# Minibinder edits against an HTH marR-type domain-containing protein

The target was an HTH marR-type domain-containing protein from Phycisphaerales.

Target sequence: MEAFDVQGEGSCSSGREACLGRHVYVLFHLLMRQCDSAAEEIGLTSSRWFLLCSIGGAESEPTIGQLSDEFMLSTQAVSQLVSAMEKEGLVTRHTKPGCGRSVYVRITDEGKRALSQTDAIATRIEGRLLAGLDAGEVDRIRDDLEKLIDNMSA

Starting minibinder: DELVEELAEEIFSDDDNSREGAIKKLEQILEFVEEYGLSREQIFEILSRLFERFSKEILRDLLLRLGLAAMKNPKYIELFEVYWDVWPVYY

All structures, and all verdicts on whether an edit helped, hurt or preserved binding, were computed rather than measured.

## Helix 4 and its neighbors

Round 1 combined Leu64Tyr, Arg65Glu and Lys72Arg in the binder's helix 4, and predicted binding was stronger. Tyr64 kept the leucine's contacts with target Tyr25 and His29, reached Val26, and hydrogen-bonded through its backbone to Tyr25. Glu65 lay against target Ala3 and Phe4, giving up the arginine's hydrogen bond to the Phe4 backbone. Unlike the lysine, Arg72 engaged the target, forming a salt bridge with Glu2 and touching Val6. No single edit could be credited, and all three entered the template, the best design so far.

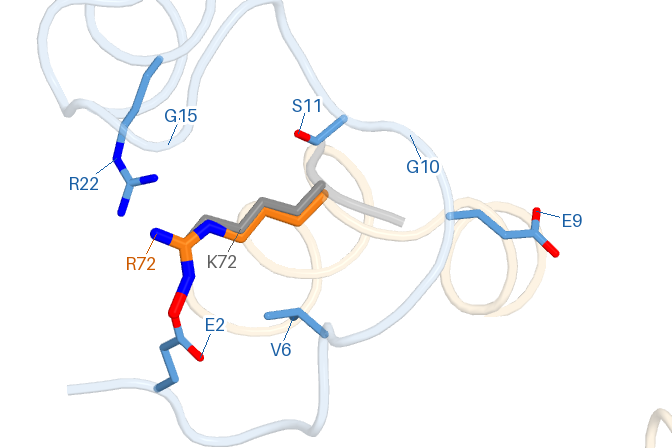
Lys72Arg near target Glu2, Val6 and Arg22, with the old side chain in gray, the new one in orange and target residues in blue. Each close-up shows one of several predicted models, with close polar atoms joined by dashes; the text goes by what most predictions agree on, which may be fewer bonds.

Round 2 paired Arg60Tyr with Arg72Gln and left predicted binding about the same. Tyr60 removed a like-charge encounter with target Arg33 and touched Met32, but replaced a salt bridge to Asp36 with a hydrogen bond. Gln72 lost the bridge to target Glu2. Gains and losses may have canceled, and the template stayed.

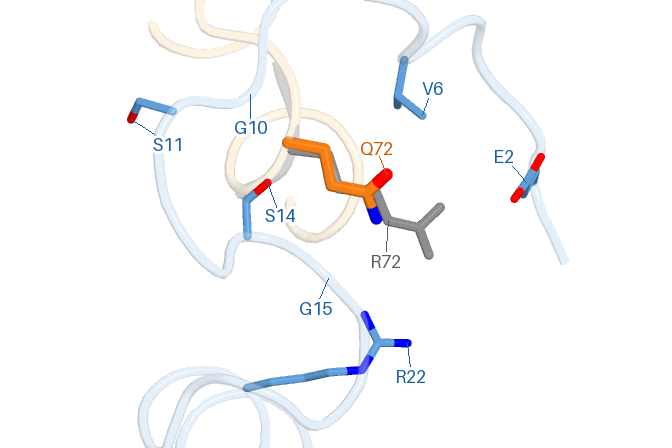
Arg72Gln near target Glu2, Val6 and Arg22.

In round 3, Tyr64Leu, Glu65Ile and Tyr76Met came out behind in the prediction and were dropped. Leu64 lost target Val26 and the hydrogen bond to Tyr25, while Ile65 kept only Phe4. In helix 5, Met76 could not reproduce the tyrosine's hydrogen bond to the target's Asp5 backbone. The cost could not be assigned to one edit.

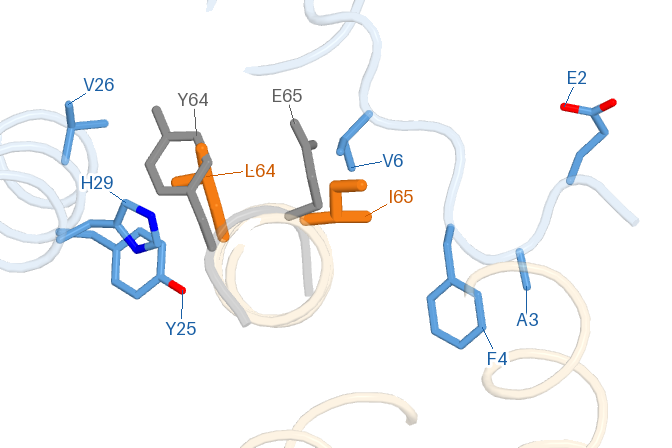
Tyr64Leu and Glu65Ile near target Phe4, Tyr25, Val26 and His29.

## Helices 2 and 3 and the target's N-terminal loop

Round 4 introduced Phe44Gln in helix 3, giving a poorer predicted binder that was not kept. The phenylalanine had rested on target Gln76, Ala77 and Gln80, whereas the glutamine only grazed Gln76 and Gln80. A broad nonpolar ring probably covered this helical surface better than a flexible amide.

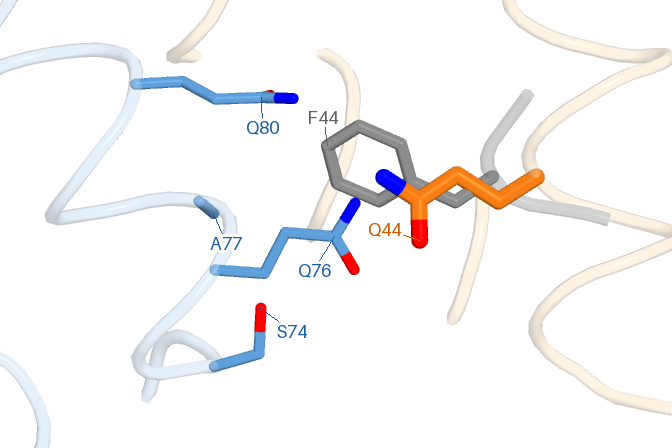
Phe44Gln near target Gln76, Ala77 and Gln80.

With Glu27Lys in helix 2, round 5 ranked level with the template, which was retained. Lys27 still touched target Phe4 and added a hydrogen bond to the Ala3 backbone. Charge seemed to matter little here.

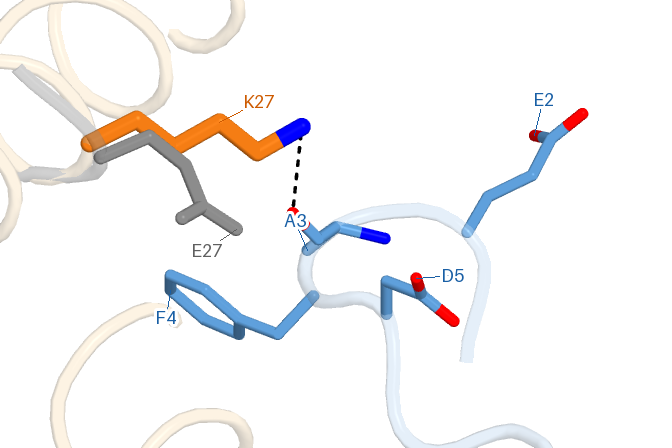
Glu27Lys near target Ala3 and Phe4.

Round 6 tested Ile23Val with Tyr76Leu, and predicted binding held steady. The shorter Val23, in helix 2, withdrew from target Ala3 and Phe4. Leu76 kept Phe4 but lost Asp5 and Val6. These contacts with the target's N-terminal loop appeared dispensable, although neither edit was adopted.

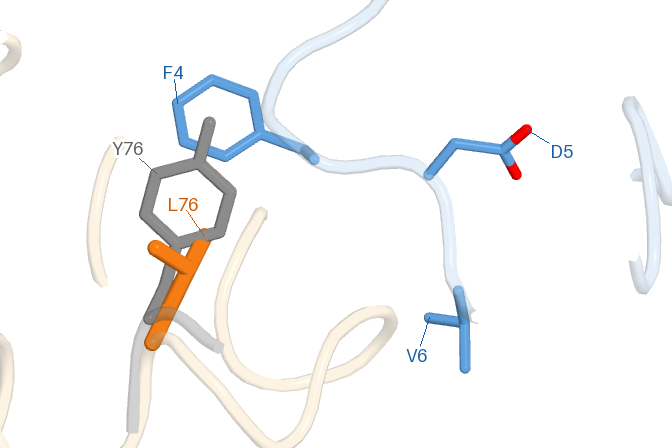
Tyr76Leu near target Phe4, Asp5 and Val6.

## The target helix from Tyr25 to Asp36

Round 7 brought Arg60His and Pro88His, and the design ranked higher in the prediction. His60 gave up the salt bridge with target Asp36, but hydrogen-bonded to His29, touched Met32 and eased the charge conflict with Arg33. In helix 5, His88 preserved the proline's contact with target Leu73 and added a hydrogen bond from its backbone to Ser47. Either could have been responsible, and both joined the template.

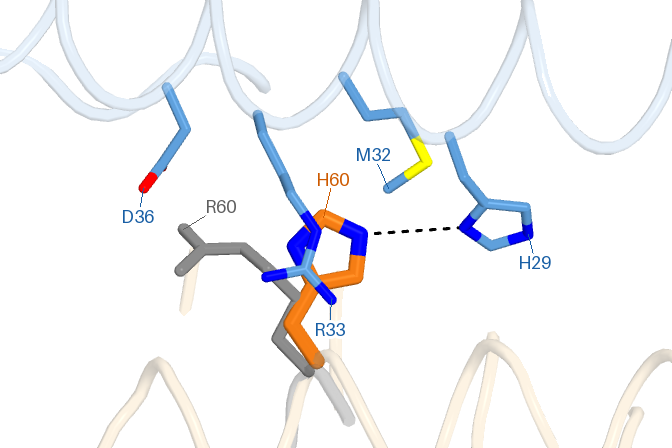
Arg60His near target His29, Met32, Arg33 and Asp36.

Round 8 combined Tyr64Arg, Ala69Ser and Lys75Ile; predicted binding was much weaker, and the set was discarded. Arg64 lost target Val26 and placed a positive charge near Arg33. The more polar Ser69, also in helix 4, left target Phe4, and Ile75 in helix 5 lost only a faint contact with Asp5. Repulsion at position 64 was a plausible cause, but was not isolated.

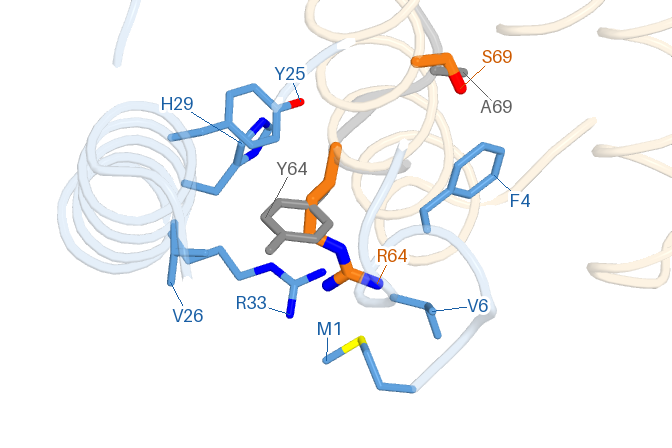
Tyr64Arg and Ala69Ser near target Phe4, Tyr25, His29 and Arg33.

In round 9, Lys56Tyr in helix 4 produced a far better predicted binder and became part of the template. The lysine had formed salt bridges with target Asp36 and Glu40. The tyrosine instead lay against Asp36 and hydrogen-bonded to it. Meanwhile, binder Glu57 replaced Asp61 as the partner of target Arg33, and binder Trp84 reached Met32. Exposed salt bridges often contribute little, so a rigid ring offering both packing and a hydrogen bond may have suited the site better.

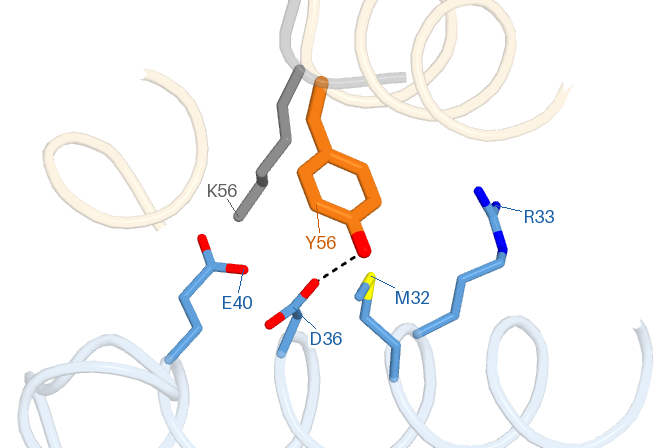
Lys56Tyr near target Arg33, Asp36 and Glu40.

Tyr64Phe, in round 10, made no clear difference to predicted binding and was not adopted. Phe64 kept the backbone hydrogen bond to target Tyr25 and lay against Tyr25, Val26 and His29. The tyrosine's hydroxyl therefore seemed unnecessary.

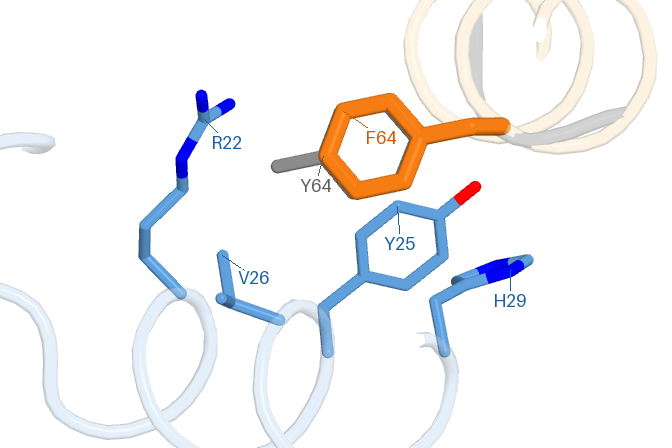
Tyr64Phe near target Tyr25, Val26 and His29.

Round 11 joined Tyr64Ala with Tyr91Ser, fell far behind in the prediction, and was set aside. Ala64 still touched target Tyr25 and His29 but lost the hydrogen bond, and neighboring binder Leu63 lost His29 and Met32. At the binder's C-terminus, Tyr91 had made backbone hydrogen bonds with target Thr45, Ser46 and Ser47, while Ser91 made only glancing contact. Removing either large ring could have loosened the fit.

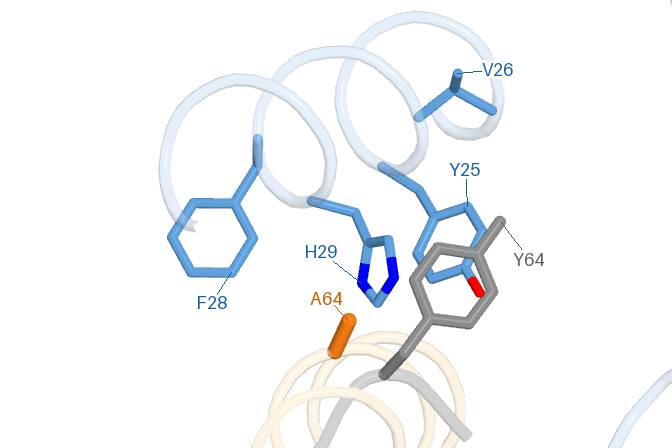
Tyr64Ala near target Tyr25, Val26 and His29.

## Helix 5 and the interface margins

Round 12 examined Arg72Gln alone, with predicted binding essentially unchanged. In this template, Arg72 touched target Val6 and sat near the like-charged Arg22, with no bridge to Glu2. The glutamine merely brushed Val6 and nearby residues, suggesting a peripheral position. Arg72 stayed.

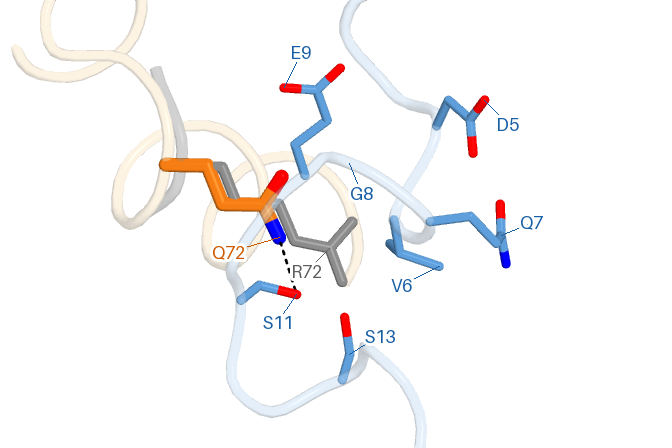
Arg72Gln near target Val6, Gly8, Glu9 and Ser11.

In round 13, Asp85Gln in helix 5 ranked much lower in the prediction and was rejected. Both residues hydrogen-bonded to the side chain and backbone of target Ser74, though the glutamine touched Leu73 instead of Ala77. Farther away, hydrogen bonds from binder His60 to target His29 and from binder Leu68 to target Tyr25 disappeared. The local contacts did not explain so large a drop. Aspartate's charge and short reach may have suited Ser74, which lies just before a helix, where negative charge is often favorable.

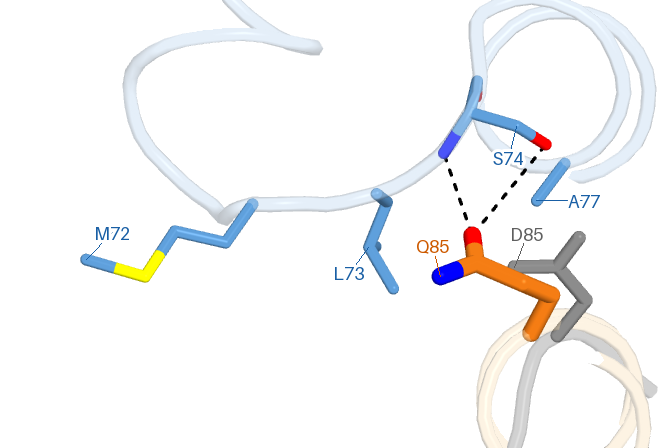
Asp85Gln near target Leu73, Ser74 and Ala77.

Round 14 made the edit Glu27Asp, which tied with the template in the prediction and was not kept. The shorter side chain touched target Ala3 rather than Phe4, again suggesting a tolerant position.

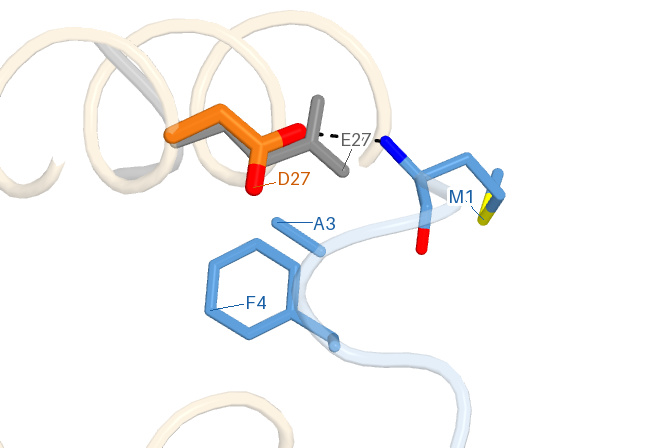
Glu27Asp near target Met1, Ala3 and Phe4.

For Leu7Ala in helix 1, round 15 showed no appreciable shift in predicted binding. Neither residue made lasting contact with the target, and the template kept its leucine.

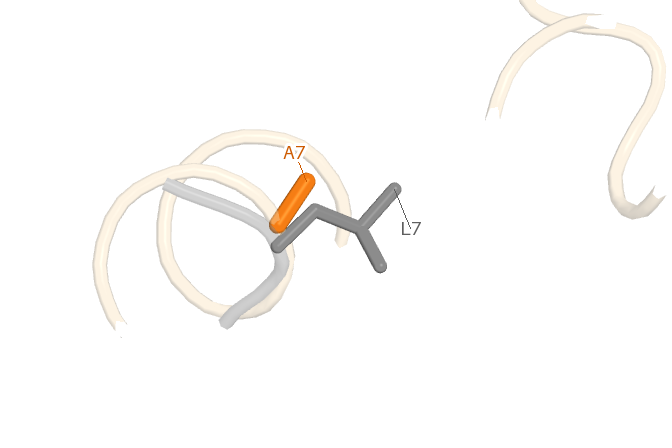
Leu7Ala, with no target residue close enough to be drawn.

Round 16 applied the reversion His60Arg, and predicted binding was comparable. Arginine lost the histidine's hydrogen bonds to target His29 and Arg33 and restored the like-charge encounter, while binder Asp61 took over from Glu57 in pairing with Arg33. His60 was retained but appeared inessential. This hinted that Pro88His had mattered in round 7, although the template had since changed.

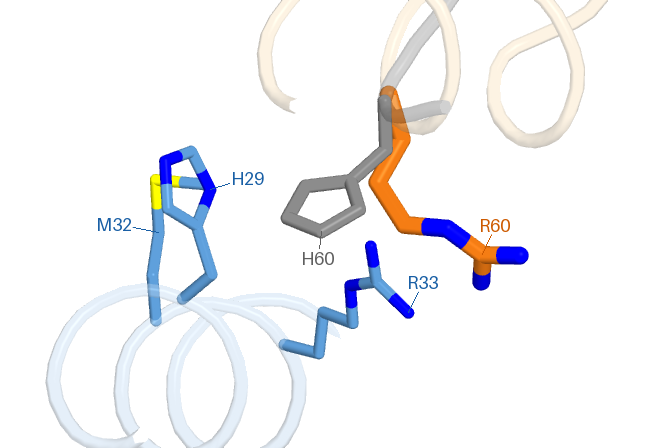
His60Arg near target His29, Met32 and Arg33.

Round 17 tried Tyr76Met alone, and it ranked alongside the template, which stood. The methionine lost the contacts with target Phe4 and Asp5, including the hydrogen bond, at no evident cost. The setback in round 3 thus more likely arose at position 64 or 65.

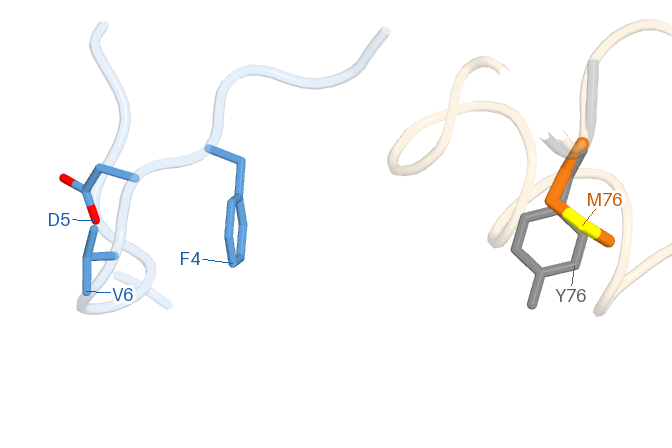
Tyr76Met near target Phe4, Asp5 and Val6.

## The assembled interface

The best design was the template from round 9, carrying Lys56Tyr, Arg60His, Leu64Tyr, Arg65Glu, Lys72Arg and Pro88His. Its predicted binding was far stronger than that of the starting design, and its interface was modelled with confidence.

Final minibinder: DELVEELAEEIFSDDDNSREGAIKKLEQILEFVEEYGLSREQIFEILSRLFERFSYEILHDLLYELGLAAMRNPKYIELFEVYWDVWHVYY

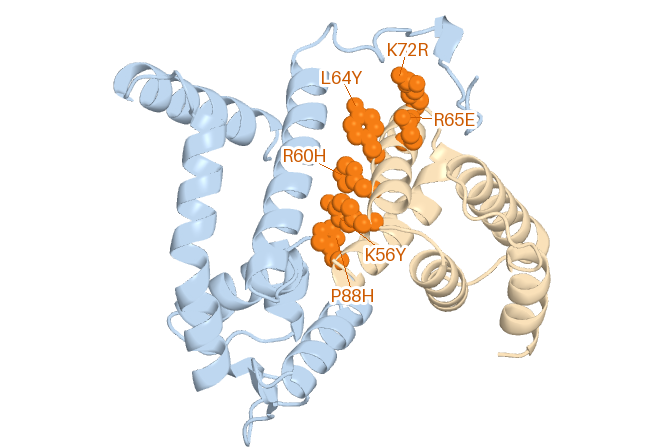
The whole final complex, with the target in pale blue, the binder in pale orange and side chains that differ from the start as orange spheres.

## What the predictions favored

Single edits gave the clearest guidance. The predictions favored tyrosine over lysine at binder position 56, against target Asp36. They also favored aspartate over glutamine at 85, beside target Ser74, and phenylalanine over glutamine at 44, near target Gln80.

Combined edits pointed to an aromatic ring at binder position 64, against target Tyr25 and His29, with tyrosine and phenylalanine serving equally. Designs with leucine, arginine or alanine there fared worse, always alongside other edits. Binder His88 and Tyr91, whose backbones bonded to the target's Thr45–Ser47 stretch, seemed worth preserving, though neither was tested alone.

Binder positions 7, 23, 27, 60, 72 and 76 tolerated the substitutions tried, and contacts with the target's N-terminal loop often came and went without effect. The predictions argued mainly against removing the rings at 44 and 64, replacing Asp85 with a longer neutral side chain, or giving up Tyr56 for a lysine's salt bridges.